Substitutions in a nanobody designed against a Pseudomonas LprI domain protein

The target was the lysozyme inhibitor LprI N-terminal domain-containing protein from Pseudomonas.

Target sequence, possibly a single domain: MRYEAAPANAAAHASPESAQPESETDLNQNRAEQCRKELDVLKVYNKASYVKYEAEYQAIAAKTAKYMEIKDSLGSDLNYMVMPAYQFQIREFCFRVKTRLSELVLRQAK

Starting nanobody, numbered sequentially along the chain: DVQLQESGGGLVQAGGSLRLSCAASGSFSRFYAVGWWRQAPGKEREFVARINYQGYGELADSVKGRFTISIDSAENTLALQMNRLKPEDTAVYYCFAQSFFFYWGQGTQVTVSS

Computed backbone of the complex, before any changes:
């Protein structure tokens, strides 16, 4: 599924028949979807950790949504600096979720 | 992988009602916002309605008082109740969900005849 707001183009290109991820956008979407999955699994292992990271997930999504509302009004120079900062925040957050989950899973596997 | 599937579209006479539904592969509560956009032939896509994760809903001015957006948590479905439909409501209606990225359904056709 493409994250761009072009449904007619989405019907032509974003359908499941293009399922193999071959671009950086597809790979980032796959990593973010894996991140969501791992966060959901965290609930099974430790509810307090889940609640904490879920709140942070929503805070990051709110910032991303706000940026997406204004990015077309920003010049390319500003977007060049700001977009990578959001991408880094997402990747760093998802790394912390994976790390916490791995710690909990390994502890229980003993 | 987020998958969204709309249903409930069809042909209806002016003044009638339709209820659109959107099913997701995961819980709608995990998204920052979910909602509906529509696109009429030859026009740009237009916002219809959304609900954010705090439960705050927003409707486009053109549909206020006629449309209602809701989430059924028990069935994990997003619904758009459309009343007093007009020919200008004729469009393809797209479900959307937003987290770090926007996700779109394939669309469902709504046609309002006079």
């Amino acid at each position: 599924m493409r994250y761009e707001a072009a449904p007619a183009n989405a019907a032509a290109h974003a359908s499941p028949e293009s399922a193999q991820p071959e671009s950086e956008t597809d790979l980032n979407q796959n990593r973010a979807e894996q991140c969501r999955k791992e966060l959901d699994v965290l609930k099974v292992y430790n509810k307090a950790s889940y609640v904490k990271y879920e709140a942070e997930y929503q805070a990051i999504a709110a910032k991303t949504a706000k940026y997406m509302e204004i990015k077309d009004s920003l010049g390319s120079d500003l977007n060049y600096m700001v977009m990578p900062a959001y991408q880094f925040q997402i990747r760093e957050f998802c790394f912390r979720v994976k790390t916490r989950l791995s710690e909990l899973v390994l502890r229980q596997a003993k | 992988d987020v998958q969204l599937q709309e249903s409930g579209g069809g042909l209806v006479q002016a003044g009638g009602s339709l209820r659109l539904s959107c099913a997701a592969s995961g819980s709608f509560s995990r998204f920052y916002a979910v909602g509906w956009w529509r696109q009429a032939p030859g026009k740009e896509r237009e916002f219809v309605a959304r609900i954010n994760y705090q439960g705050y809903g927003e409707l486009a001015d053109s549909v206020k008082g006629r449309f209602t957006i809701s989430i059924d948590s028990a069935e994990n479905t997003l619904a758009l109740q459309m009343n007093r439909l007009k020919p200008e409501d004729t469009a393809v209606y797209y479900c959307f969900a937003q987290s770090f990225f926007f996700y779109w359904g394939q669309g469902t056709q709504v046609t309002v005849s006079s």

Every structure and binding effect described here was predicted by computation, not measured.

Variant 1. The starting nanobody, which had no reliable pose and so no assignable contacts, received p.Phe100Lys and p.Tyr103Ser in its third binding loop, CDR3. The pair was predicted to diminish binding. This variant could not be placed reliably either, leaving no contacts to explain the result.

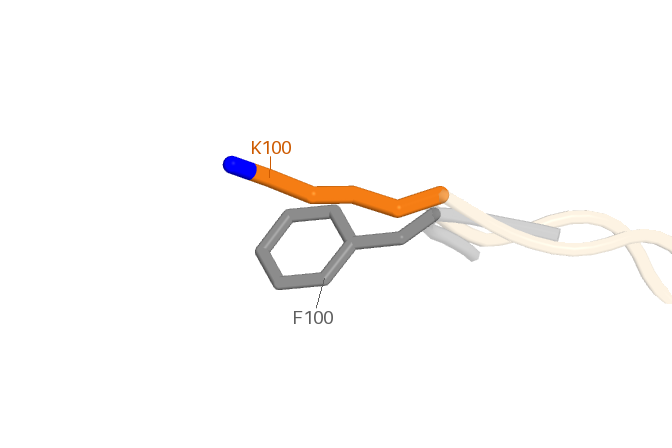
The p.Phe100Lys site, with the old binder overlaid on the new pose and no target residue near enough to draw; close-ups show old side chains gray, new ones orange and target residues blue. These views use one predicted model apiece and draw its polar contacts as dashes; the text goes by what most predictions agree on, which may be fewer bonds.

Variant 2. Again from the unplaced starting design, p.Tyr32Met in CDR1 was combined with p.Phe100Trp. Computed binding went down. The pose remained uncertain, so neither the flexible methionine nor the larger ring could be blamed, and the starting design stayed the current lead.

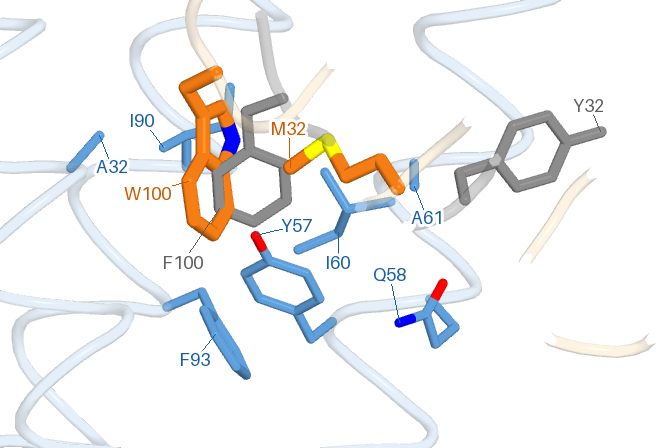
Substitutions p.Tyr32Met and p.Phe100Trp, with target residues including Tyr57, Ile60, Ile90 and Phe93.

Variant 3. The substitutions p.Phe101Tyr and p.Tyr103Ser changed two CDR3 aromatics whose partners were unknown. This variant was superior by the score and became the current lead. A pose emerged in which binder Tyr101 rested against target Met1, Asn28, Gln29, Ala32 and Ile90, while binder Ser103 made no lasting contact. Tyrosine's hydroxyl-tipped ring may have suited that partly polar, partly hydrophobic patch, although neither substitution was tested alone.

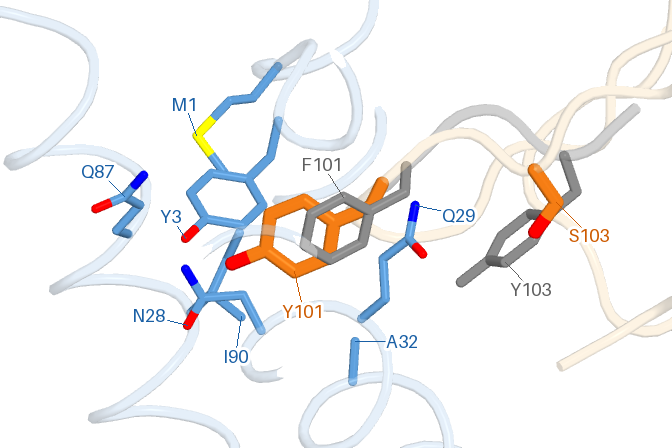
Substitutions p.Phe101Tyr and p.Tyr103Ser, with target residues including Asn28, Gln29, Ala32 and Ile90.

Variant 4. In CDR2, p.Arg50Tyr replaced an arginine that formed a salt bridge with target Glu69. It was predicted to be strongly deleterious. The nanobody no longer had a dependable placement. Tyrosine can donate a hydrogen bond but carries no positive charge, so the charge pair had probably helped anchor the complex.

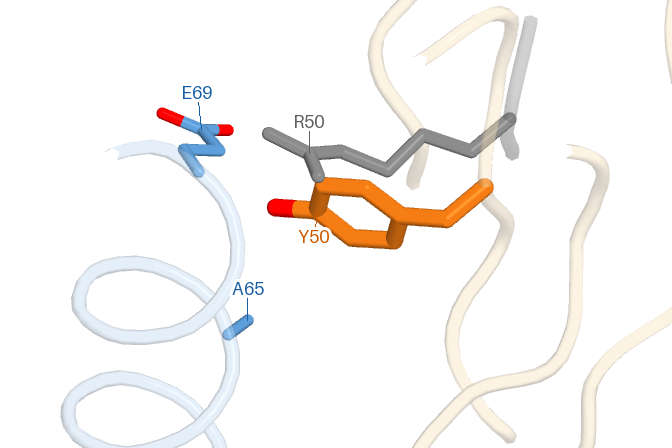
The p.Arg50Tyr site with target Ala65 and Glu69.

Variant 5. Here p.Tyr32Arg accompanied p.Phe100Tyr. Binder Tyr32 had lain over target Ala61, Ala62 and Ala65, and binder Phe100 against target Tyr57, Ile60, Ile90 and Phe93. Computed binding went down sharply, and no clear pose remained. Both substitutions brought polar groups to largely nonpolar surfaces, where shedding water without gaining a partner is costly, so either could have been responsible.

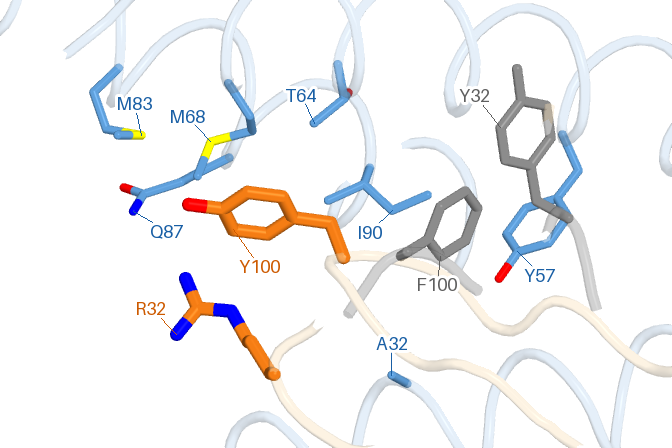
Substitutions p.Tyr32Arg and p.Phe100Tyr, with target residues including Tyr57, Thr64, Met68 and Ile90.

Variant 6. Together, p.Tyr32Met and p.Tyr101Val replaced the ring on the target's alanine patch and the ring beside target Met1, Asn28, Gln29, Ala32 and Ile90. The result was far inferior by the score. Its contacts could not be trusted, but methionine and valine plausibly covered these surfaces less well than broad, flat rings.

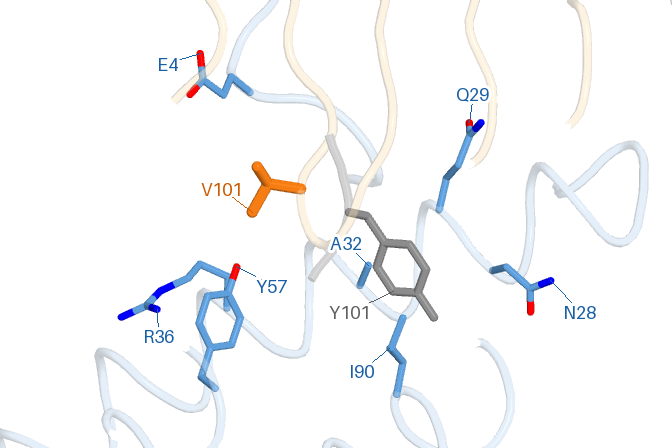
The p.Tyr101Val site, with target residues including Asn28, Gln29, Ala32 and Ile90.

Variant 7. The single substitution p.Ser99Asn altered a CDR3 serine that only grazed target Tyr57, Ala61 and Thr64. It was predicted to boost binding and was carried forward. Asparagine kept those light contacts and also brushed target Gln29, Ala32 and Glu33. Elsewhere, binder Tyr32 exchanged target Ala65 for Gln58, while the binder's framework residues Trp37 and Glu44 met target Glu69 and Asp72, respectively. The gain may have come from the amide's longer reach or from these wider adjustments.

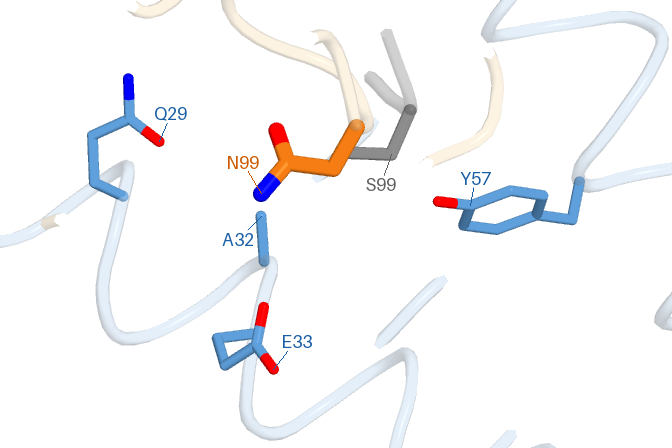
The p.Ser99Asn site with target Gln29, Ala32, Glu33 and Tyr57.

Variant 8. The current lead next received p.Tyr101Phe and p.Phe102Leu. Binder Tyr101 had touched target Asn28, Ala32 and Ile90, while binder Phe102 lay against target Ala65 and Met68 and hydrogen-bonded through its backbone to target Gln29. The pair was predicted to diminish binding greatly, and the pose became uncertain. Phenylalanine at 101 had also accompanied an uncertain pose at the start, hinting that the hydroxyl mattered, but losing the neighbouring ring could have contributed.

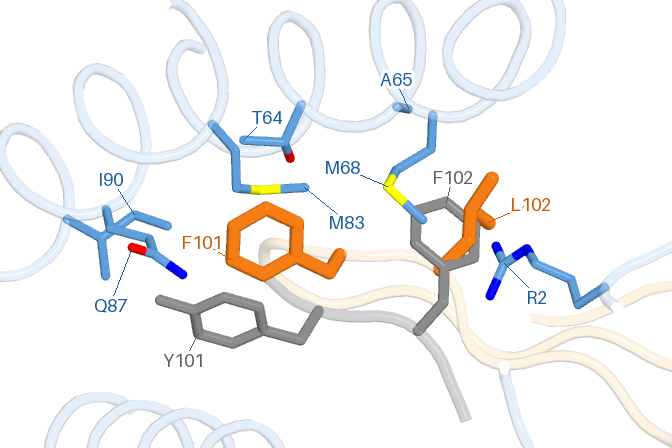
Substitutions p.Tyr101Phe and p.Phe102Leu, with target residues including Ala65, Met68, Gln87 and Ile90.

Variant 9. This variant joined p.Phe100Trp with p.Tyr101His. Binder Phe100 had nestled among target Tyr57, Ile60, Ala61, Ile90, Phe93 and Cys94, its backbone hydrogen-bonded to target Thr64, while binder Tyr101 covered target Asn28, Ala32 and Ile90. Computed binding went down steeply. No convincing pose was found; tryptophan may have been too bulky for the pocket, or histidine too small and polar for the adjoining patch.

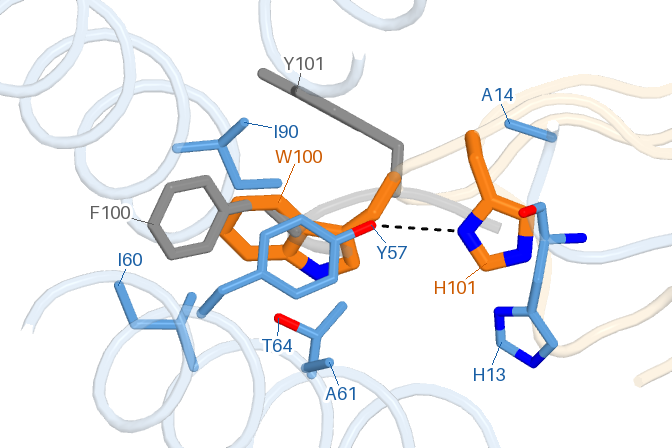
Substitutions p.Phe100Trp and p.Tyr101His, with target residues including Tyr57, Ile60, Thr64 and Ile90.

Variant 10. With p.Ser103Val, a branched hydrophobic side chain replaced a serine that just reached target Gln29. The change was predicted to be deleterious. Valine made the same faint contact, but binder Trp104 lost its packing against target Met68. Branching close to the backbone might have disturbed the base of the loop, a cost that valine's own contacts would not reveal.

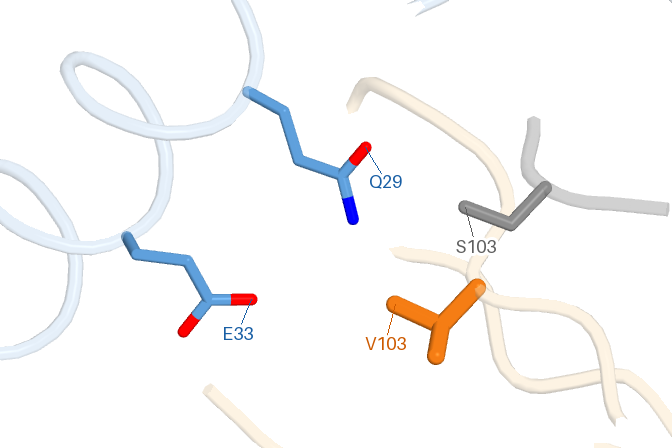
The p.Ser103Val site with target Gln29 and Glu33.

Variant 11. The pair p.Tyr32Gly and p.Arg50Thr replaced the ring lying on target Gln58, Ala61 and Ala62 and the arginine paired with target Glu69. By the score, it was markedly inferior, and the nanobody could not be positioned with confidence. Losing the salt bridge may have been enough, as in variant 4, so glycine's share remained unknown.

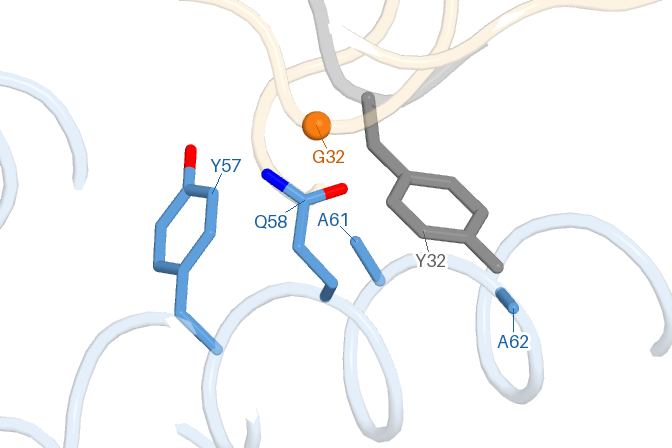
The p.Tyr32Gly site with target Tyr57, Gln58, Ala61 and Ala62.

Variant 12. On its own, p.Phe100Met changed the residue in the hydrophobic pocket around target Ile60 and Phe93. Computed binding went down. Methionine retained target Tyr57, Ile60, Ile90 and Phe93 and the backbone bond to target Thr64, but lost target Ala61 and Cys94. Binder Asp1 also came near the similarly charged target Asp26. A slender, flexible chain probably filled the pocket less completely than a phenyl ring.

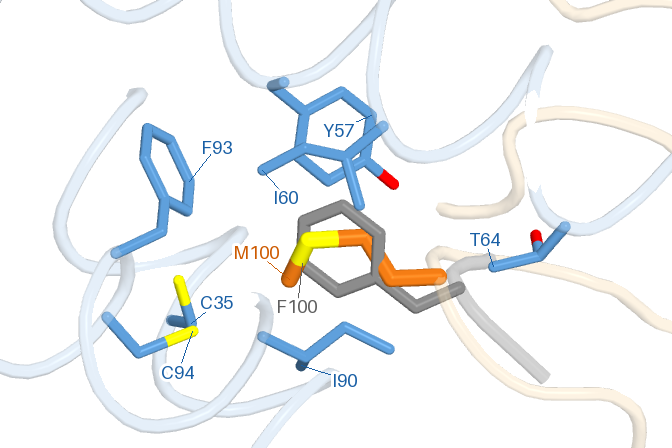
The p.Phe100Met site, with target residues including Tyr57, Ile60, Ile90 and Phe93.

Variant 13. The substitutions p.Tyr101Asn and p.Phe102Tyr altered the rings facing target Asn28, Ala32 and Ile90 and target Ala65 and Met68, respectively. They were predicted to diminish binding. The nanobody adopted a different pose, with its Asn101 against target Tyr57 and its Tyr102 touching target Glu33 and hydrogen-bonding to the backbone of target Gln29. These new contacts apparently did not repay the packing given up.

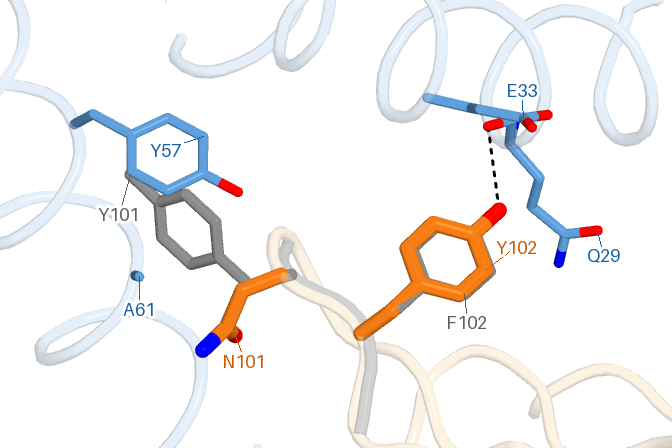
Substitutions p.Tyr101Asn and p.Phe102Tyr, with the old binder overlaid on the new pose, near target Gln29, Glu33, Tyr57 and Ala61.

Variant 14. The substitution p.Phe102Met replaced the residue that leaned on target Ala65 and Met68 and bonded through its backbone to target Gln29. This variant was inferior by the score. Methionine merely skimmed that glutamine. Binder Trp37 lost target Met68 and binder Glu44 lost target Asp72, although binder Arg45 escaped the like charge of target Lys71. The ring may have helped seat both loop and framework.

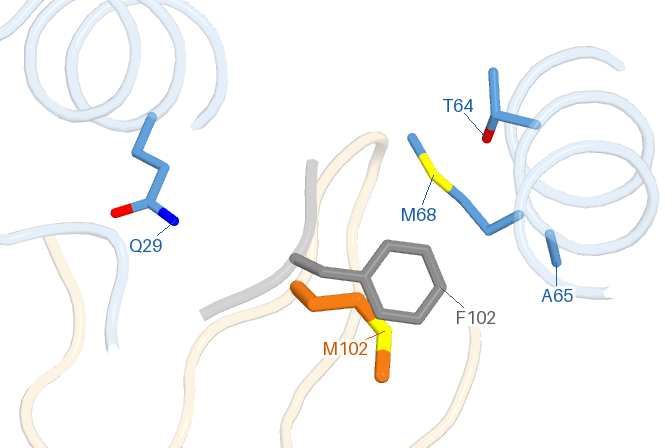
The p.Phe102Met site with target Gln29, Thr64, Ala65 and Met68.

Variant 15. In CDR1 and CDR3, p.Ala33Gln was paired with p.Gln98Asn. Binder Ala33 had no persistent contact, whereas binder Gln98 hydrogen-bonded to target Thr64 and the backbone of target Ala61. The pair was predicted to be highly beneficial, and both substitutions entered the current lead. Binder Gln33 only lightly touched target Ala65 and Glu69, and binder Asn98 grazed target Ala65. However, the pose shifted, and binder Asn99 now pressed against target Ala32 and hydrogen-bonded to its backbone. Binder Arg45 again left target Lys71, the same two framework contacts were lost as in variant 14, and binder Asp1 neared target Asp26. Better seating of CDR3 was a plausible explanation, but neither substitution could be credited alone.

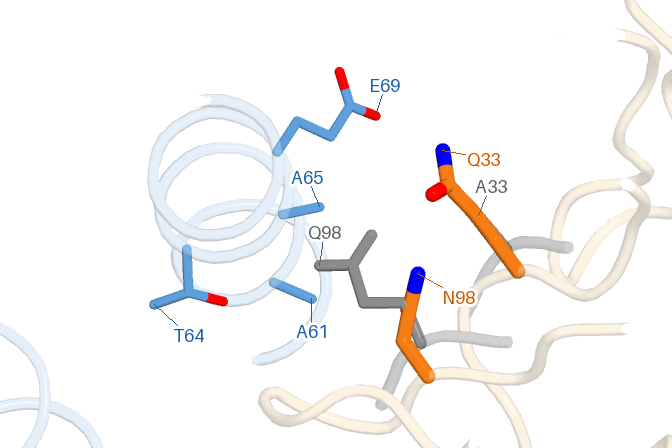
Substitutions p.Ala33Gln and p.Gln98Asn with target Ala61, Thr64, Ala65 and Glu69.

Variant 16. The substitution p.Phe100Tyr added a hydroxyl to the ring surrounded by target Tyr57, Ile60, Ala61, Ile90 and Phe93. Computed binding went down sharply, and the change was not kept. No reliable pose survived, suggesting that the pocket lacked either room or a hydrogen-bond partner for the hydroxyl. This substitution could therefore also have accounted for variant 5.

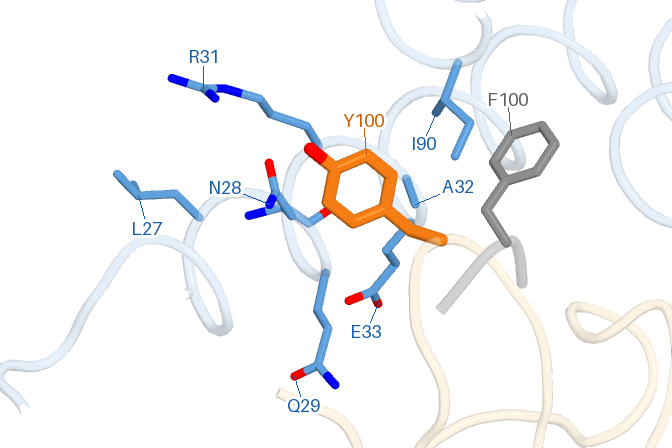
The p.Phe100Tyr variant overlaid on the earlier design's pose, with target residues including Asn28, Gln29, Ala32 and Ile90.

The best design overall was variant 15, carrying p.Ala33Gln, p.Gln98Asn, p.Ser99Asn, p.Phe101Tyr and p.Tyr103Ser. It was far superior to the start by the score, and its interface was predicted with moderate confidence.

Its sequence: DVQLQESGGGLVQAGGSLRLSCAASGSFSRFYQVGWWRQAPGKEREFVARINYQGYGELADSVKGRFTISIDSAENTLALQMNRLKPEDTAVYYCFANNFYFSWGQGTQVTVSS

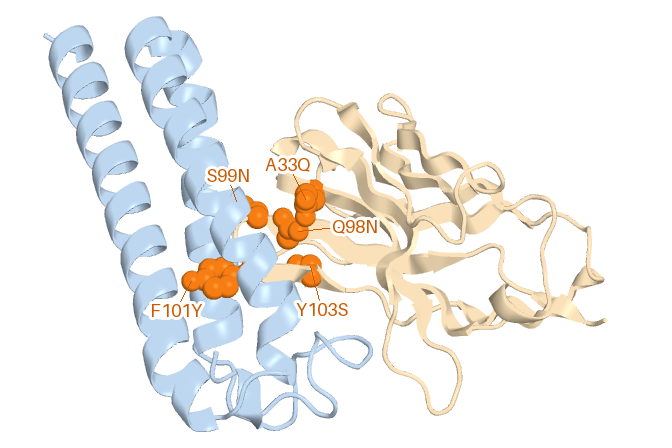
The whole final complex, with the target pale blue, the binder pale orange and side chains that differ from the start as orange spheres.

Against this largely helical site, the predictions favored three consecutive aromatics in the binder's CDR3. Position 100 was best served by phenylalanine, among target Tyr57, Ile60, Ala61, Ile90 and Phe93. Position 101 appeared to suit tyrosine, spanning the target's polar Asn28, Gln29 and Gln87 and nonpolar Ala32, Met68 and Ile90, although it was never varied alone. Position 102 favored phenylalanine against target Met68, with its backbone bonded to target Gln29.

Around that core, the predictions favored binder Arg50 opposite target Glu69, asparagine at binder position 99 for hydrogen bonds to target Ala32 and Tyr57, and binder Gln33 and Asn98 as a pair. Binder Tyr32 seemed worth keeping over the target's alanine patch, though that evidence came only from double substitutions. The predictions argued most strongly against adding a hydroxyl at binder position 100 or giving up the positive charge at 50, and they also disfavored methionine at 100 or 102 and valine in place of the small, polar serine at 103.